# Tuning a nanobody against a Tissierellia N-acetyltransferase

The target is an N-acetyltransferase from Tissierellia bacterium.

Target sequence: MKIESGLDMFYIGETEEEPLAKVNYRIEYEKLYIDHVFVMPQLRGQGIAADLVEAVISYAKDKELQVVPICSYAKSYLNDRI

Starting nanobody, numbered sequentially along the chain: EVQLQASGGGLVQAGGSLRLSCAASGSIAEIEEYAWYRQSPGKERELVAKSTSGGIEYADSVKGRFTISNDAAKNTVDLQMNSLKPEDTAVYYCNAEVLLEGEEVDIGLDVWGQGTQVTVSS

Structure prediction before any mutation:
Amino acid sequence: MKIESGLDMFYIGETEEEPLAKVNYRIEYEKLYIDHVFVMPQLRGQGIAADLVEAVISYAKDKELQVVPICSYAKSYLNDRI
Amino acid sequence: EVQLQASGGGLVQAGGSLRLSCAASGSIAEIEEYAWYRQSPGKERELVAKSTSGGIEYADSVKGRFTISNDAAKNTVDLQMNSLKPEDTAVYYCNAEVLLEGEEVDIGLDVWGQGTQVTVSS
């Protein structure tokens, strides 16, 4: 499945208005905050949430931003990643 | 996994002092921002003290009596509580934004400690 870029998000789906999966972020100063990760129930268990968070990490690397996970999934994922 | 562990609570007479400590477990580079909150029975959790890049903020009810600090050598967030009053009786919770150095990006992780009971008797 292809990850697309939208307004303050990365998503999977035909449009950013009706995504099958998404990660929402916001940028303030030198930090990128990961606010929400959603994956449609039928798509869970395939590593999609992790792929979306990794897309955000790659974007943050390119922009030289510190990543700050806010939602519980992102917190757990990044805490385990280190 | 990074976790915060709060300690130092207990029973103390009015006018006494306690020092709360909140230790970060795991491999962290530093504690960037930190705070103490408290919650009394039947009330909402309230900010007691917070340290950010913009400075230190105290609740009006504790100004001049409480001091928040960070001990970088021990990776602890401390709250020195002097001139304690029965109204300070609450469960105290620490909160911190910790920095983890990653290979590709640095990670700021917001973590909470478990509460520690402070009881101030008259």

All structures and binding effects here are computed predictions, and none has been checked by experiment.

## Round 1: G102F and E103R

G102F and E103R, applied together to the binder's CDR3, yield a far tighter predicted binder. G102 only grazes target I82, whereas F102 rests against target E54, L78, R81 and I82, spanning two helices. E103 has no lasting partner, but R103 forms a salt bridge with target E54. Added burial and complementary charge are both plausible contributors, though this round cannot separate them. The pair becomes part of the working design.

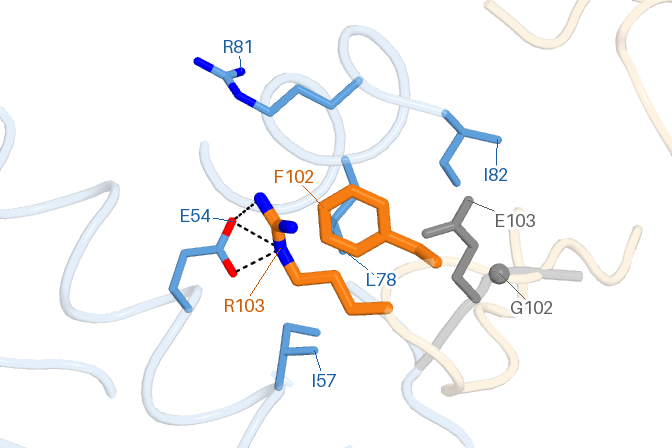
G102F and E103R near target E54, L78, R81 and I82, with old side chains gray, new ones orange and target residues blue. Here and below, any dashes link polar atoms that lie close in one sampled model; some don't hold up in repeat predictions, and the text doesn't count them.

## Round 2: F102L and L109F

After F102L and L109F, the binder shows predicted parity with the working design. L102 only brushes target L78, R81 and I82. Further along CDR3, F109 keeps leucine's contact with target P69 and adds L78, N79 and I82. A gain at one site may offset a loss at the other, or both may be nearly neutral. Neither is kept.

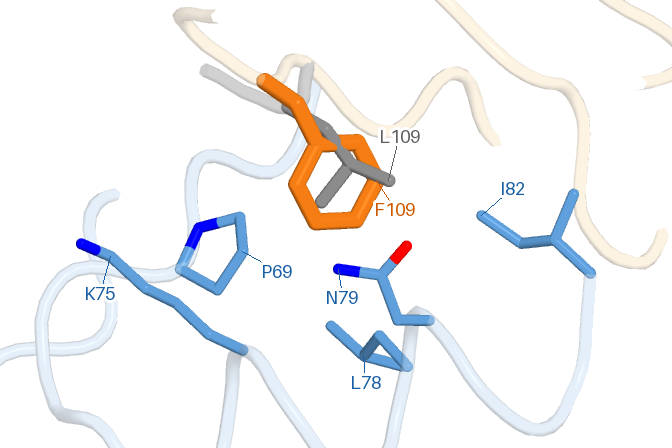
L109F with target P69, K75, L78, N79 and I82.

## Round 3: F102L and G108W

Now, when it comes to F102L with G108W, predicted binding stays about where it was. L102 retains close contact only with target R81. W108 preserves glycine's backbone hydrogen bond to target V67, covers K31, Q66 and V68 on the target's strands, and hydrogen-bonds to Q66. There is evidently room for a side chain at 108, but its effect is entangled with the change at 102. The working design stands.

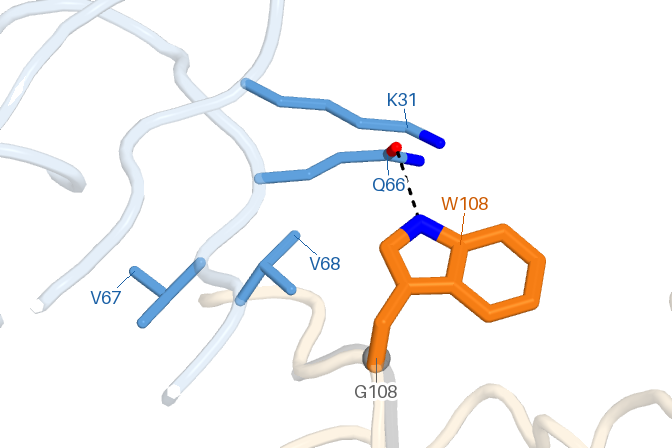
G108W with target K31, Q66, V67 and V68.

## Round 4: F102R and R103T

F102R and R103T yield a far looser predicted binder and are dropped. R102 gives up the ring's packing and puts a positive charge near target R81, while T103 loses the salt bridge to target E54. Binder I107 also parts from target V67 and I82. Repulsion, lost burial and the missing ion pair could all contribute.

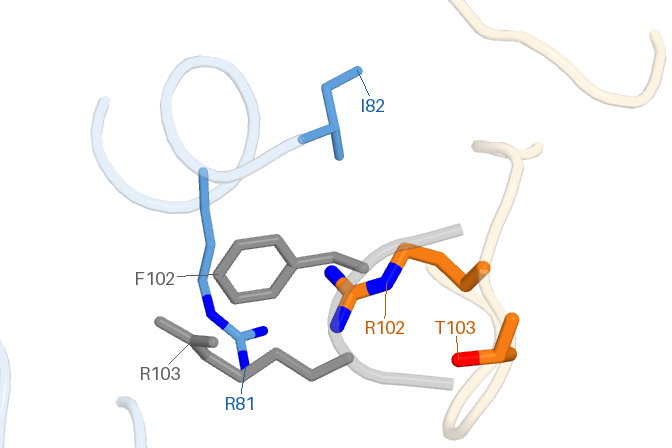
F102R and R103T near target R81 and I82, with the old binder laid onto the new pose.

## Round 5: E104K and D106L

After E104K and D106L, expected affinity is on a par with the working design, which stays unchanged. Binder K104 still lies against target K61, although glutamate's salt bridge is gone. L106 keeps the backbone hydrogen bond to target V67. Tolerating a charge reversal suggests that the ion pair with K61 matters little, perhaps because water screens it.

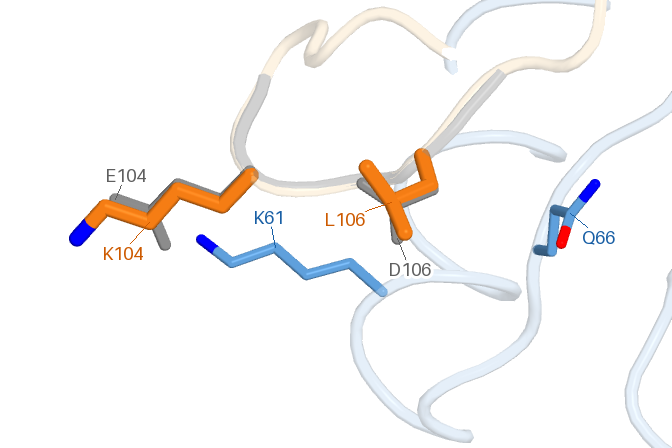
D106L and E104K with target K61 and Q66.

## Round 6: F102N

When it comes to F102N, predicted binding gets worse, so phenylalanine stays. Asparagine makes no persistent contact where the ring met target E54, L78, R81 and I82. Binder R103 also loses its salt bridge, and I107 its contact with target V67. This single replacement shows that 102 matters in itself, probably because a short polar side chain cannot cover this largely greasy patch.

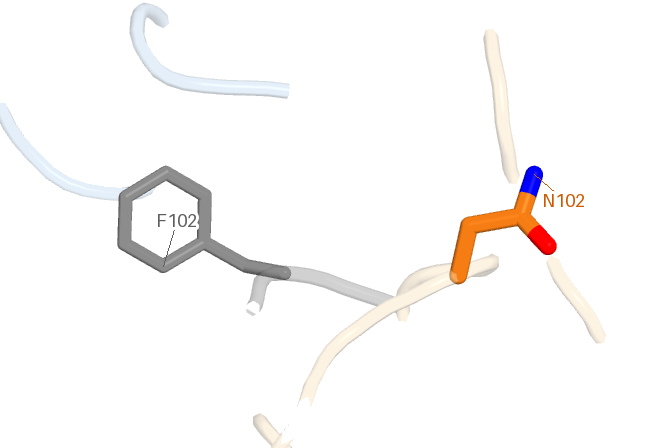
F102N, with the old binder laid onto the new pose and no target residue close enough to draw.

## Round 7: A29Y

A29Y, applied to the binder's CDR1, yields predicted binding equivalent to the working design. Neither alanine nor tyrosine engages the target consistently, so the added ring seems to have nothing to bury itself against. It is not carried forward.

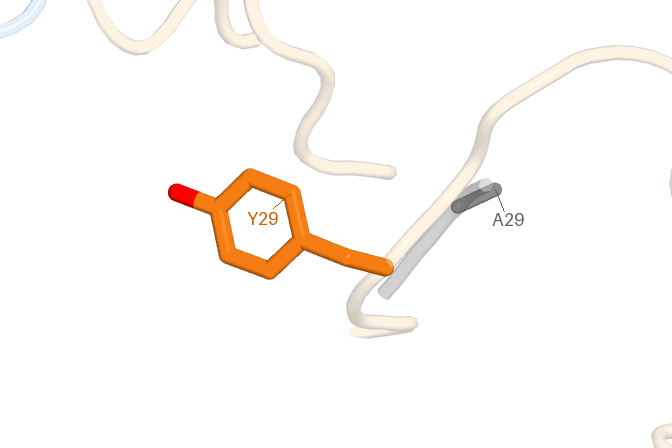
A29Y, with no target residue close enough to draw.

## Round 8: F102S

After F102S, the binder shows a predicted loss in affinity, and the replacement is discarded. Serine holds none of the ring's contacts, and binder I107 loses target V67 and I82. As with asparagine, the disturbance spreads along the loop, suggesting that hydrophobic bulk at 102 also helps seat its neighbors.

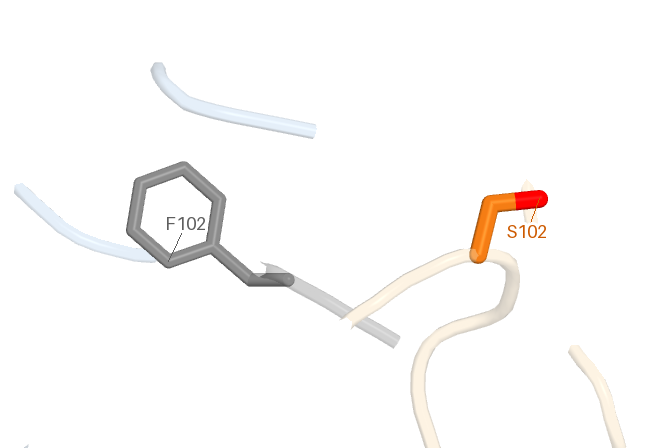
F102S, with the old binder laid onto the new pose and no target residue within drawing range.

## Round 9: L100M

With L100M, modeled binding stays where it was. Methionine leans on I82, the last residue of the target sequence, just as leucine does. Exchanging these similarly sized hydrophobic side chains in CDR3 picks up no new partner, and the working design keeps leucine.

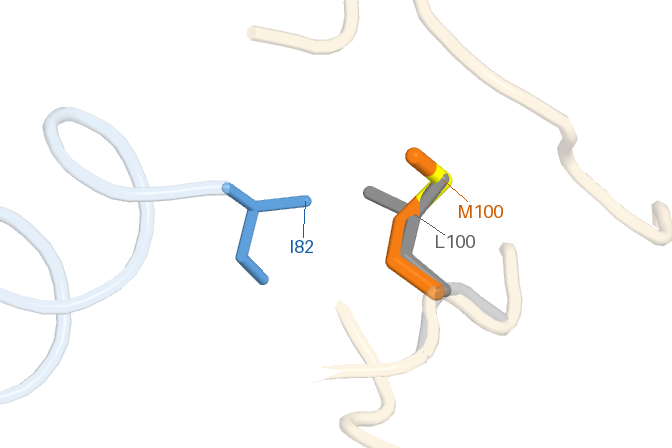
L100M beside target I82.

## Round 10: D106L

D106L on its own yields a binder predicted to match the working design, and is not kept. Both residues hydrogen-bond to target V67 from backbone to backbone. That kind of bond needs no particular side chain, which may be why removing the charge makes so little difference.

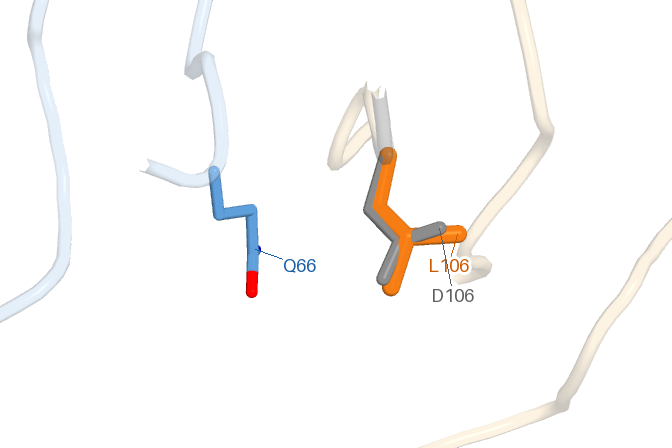
D106L beside target Q66.

## Round 11: V105A

After V105A, the binder shows parity in predicted affinity. Valine sits between the target's helix and strand, touching I57, K61 and V67, while alanine reaches only K61. Binder F102 picks up target I57, which might compensate, or valine's extra contacts may simply be worth little. V105 stays.

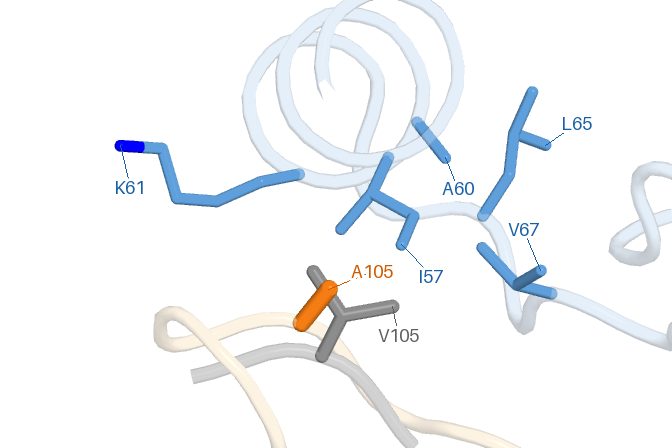
V105A with target I57, A60, K61, L65 and V67.

## Round 12: D106F

As for D106F, predicted binding is about unchanged. The backbone hydrogen bond to target V67 survives, and the ring finds no steady partner. Aspartate, leucine and phenylalanine all fare alike, which points to a position that works through its main chain. The working design retains D106.

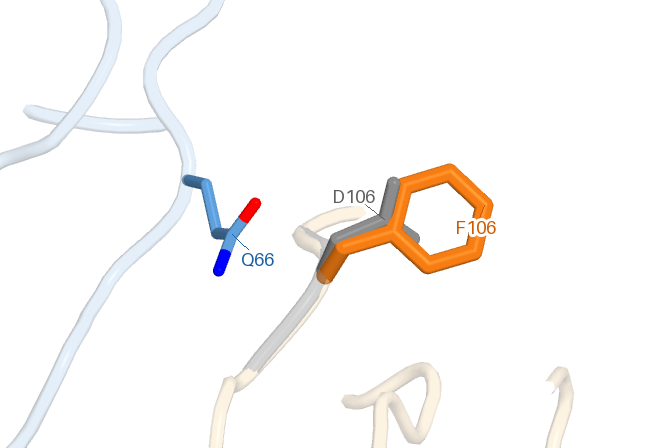
D106F beside target Q66.

## Round 13: G108L

G108L yields a tighter predicted binder and joins the working design. Leucine keeps the backbone hydrogen bond to target V67 and adds contact with K31, Q66 and V68. Binder I107 gains target P69 as L109 loses it.

Leucine probably helps by covering the valine and the aliphatic parts of the lysine and glutamine, and it may also make the loop less floppy than glycine does. Tryptophan reached the same residues without a net gain, but it came with F102L, so the comparison is not clean.

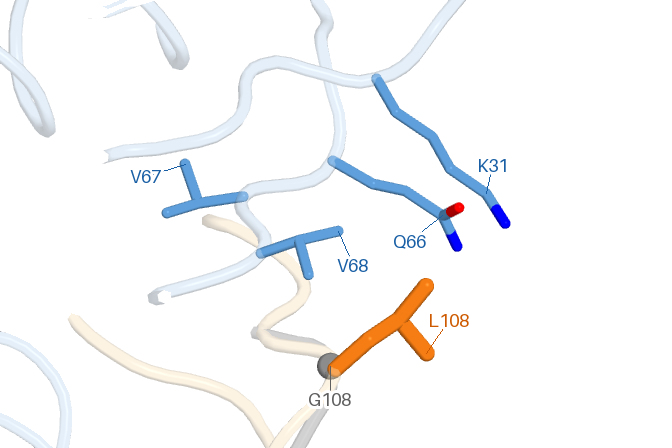
G108L with target K31, Q66, V67 and V68.

## Round 14: L109P

After L109P, the binder shows a large predicted loss in affinity. In the working design, L109 lies against target K75 and N79, whereas proline merely skims P69. Binder V2 loses its backbone hydrogen bond to target N79, and I107 loses L78. Proline's short reach and restricted backbone probably unseat this stretch from the target helix. Leucine is retained.

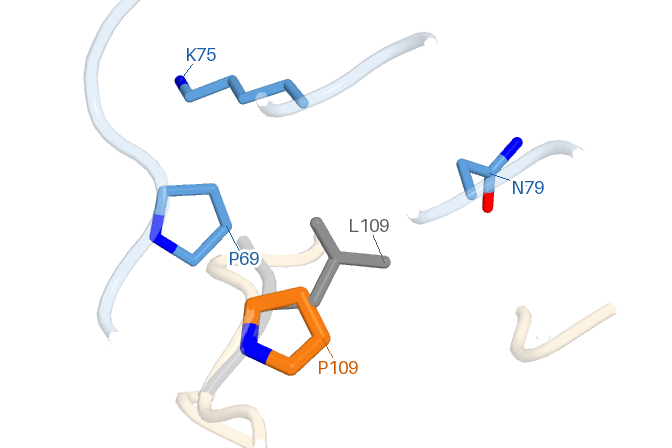
L109P with target P69, K75 and N79.

## Round 15: L100A

Now, when it comes to L100A, predicted binding gets better, and alanine enters the working design. It still touches target I82, while binder F102 loses I82 and L109 loses K75. The contacts do not explain the gain. Since methionine behaved like leucine, one possibility is that a small side chain lets the loop settle more comfortably around the target's end.

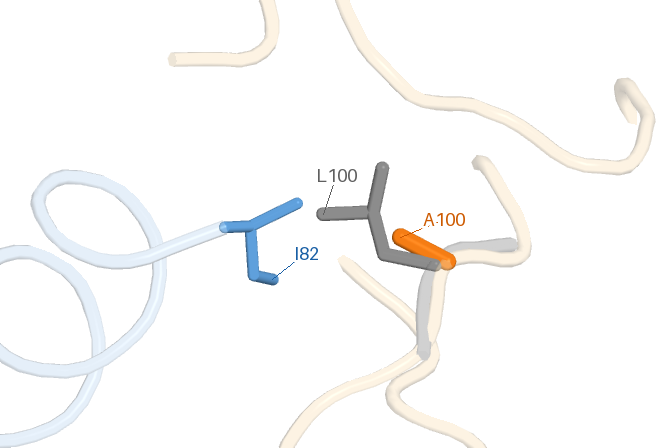
L100A beside target I82.

## Round 16: F102I

F102I yields predicted binding equivalent to the working design, so it is not adopted. Phenylalanine here meets target E54, I57, L78 and R81, while isoleucine meets L78, R81 and I82. Given the asparagine and serine results, the site appears to need hydrophobic bulk, though not necessarily an aromatic ring.

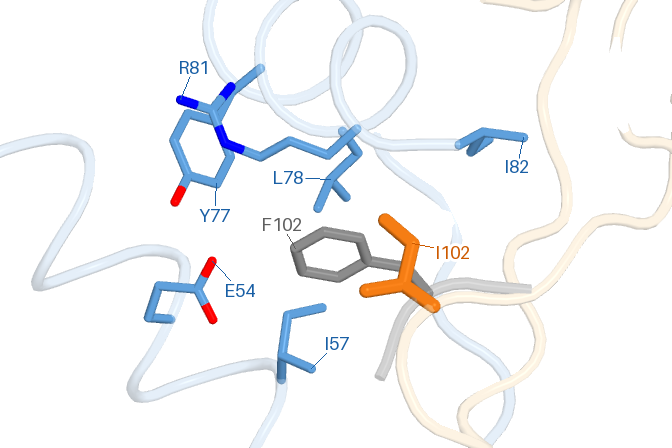
F102I with target E54, I57, Y77, L78, R81 and I82.

## Round 17: E97Q and L109Y

After E97Q and L109Y, predicted affinity falls far below the working design, and both are dropped. Neither residue at CDR3 position 97 holds a stable target contact. L109 touches target P69, N79 and I82, but tyrosine keeps only I82, and binder V2 again loses its hydrogen bond to N79.

That makes tyrosine a suspect. Phenylalanine was tolerated in round 2, so the hydroxyl could be the trouble, but the background differs and an indirect effect of E97Q cannot be excluded.

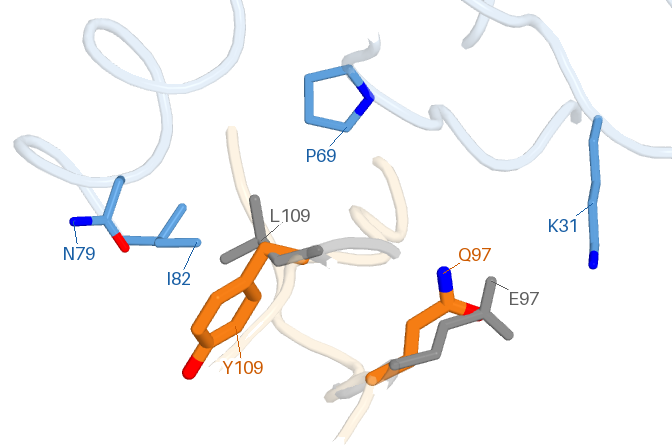
L109Y and E97Q with target K31, P69, N79 and I82.

## Round 18: S27P

When it comes to S27P, computed binding holds steady. In the binder's CDR1, serine only grazes target I82, and proline sits more snugly against it. This peripheral contact apparently adds too little to register, and the replacement is not kept.

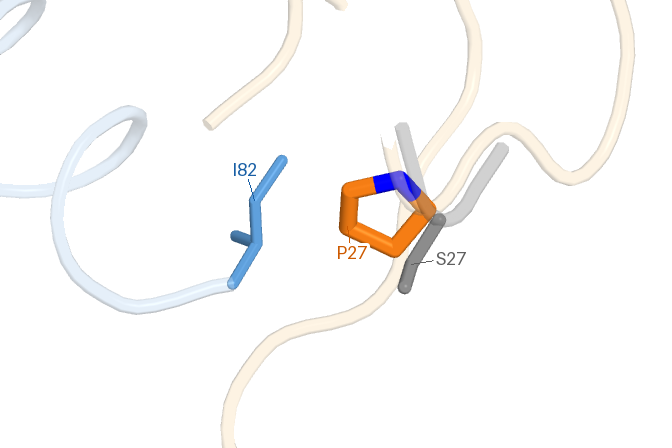
S27P beside target I82.

## Round 19: R103W

R103W yields a binder predicted to be about as tight as the working design, and arginine stays. Tryptophan gives up the salt bridge but lies against target E54 and I57. Broader packing seems able to stand in for the ion pair, so a positive charge is not essential here.

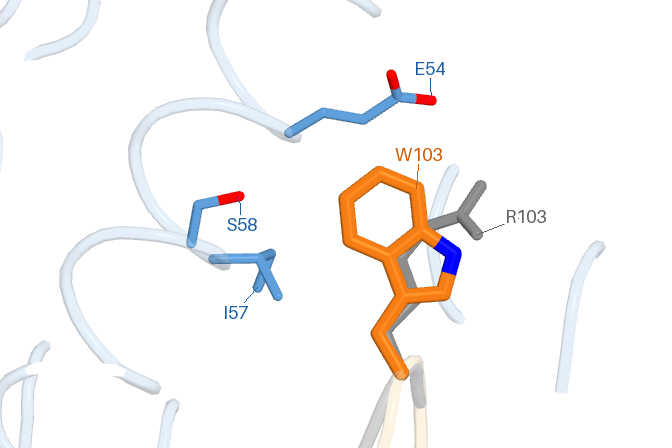
R103W with target E54, I57 and S58.

## The best design

The best design carries L100A, G102F, E103R and G108L. It is predicted to bind far better than the starting nanobody, with a confidently modeled interface.

Its sequence: EVQLQASGGGLVQAGGSLRLSCAASGSIAEIEEYAWYRQSPGKERELVAKSTSGGIEYADSVKGRFTISNDAAKNTVDLQMNSLKPEDTAVYYCNAEVLAEFREVDILLDVWGQGTQVTVSS

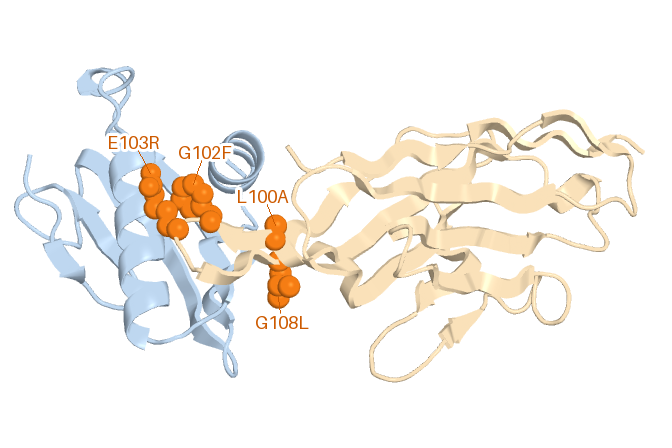
The final complex, with the target pale blue, the binder pale orange and side chains that differ from the start as orange spheres.

## What this target wants

The predictions favor a CDR3 that pairs its backbone with the target strand at V67, through binder positions 106 and 108, while laying hydrophobic side chains against the neighboring helices and strands.

At binder position 102, they favor phenylalanine or isoleucine against target L78 and R81. Leucine suits 108, over target K31, Q66 and V68, and also 109, beside P69, N79 and I82. Between them, binder I107 contacts target V67, P69, L78 and I82, although it is never varied. Alanine is preferred at 100, and either arginine or tryptophan serves at 103 beside target E54.

Binder positions 104 to 106 tolerate the side chains tried, and the CDR1 replacements offer no predicted gain. The models argue against small polar residues at 102 and proline at 109. They also disfavor the pairs F102R with R103T and E97Q with L109Y, though the blame within each pair remains unresolved.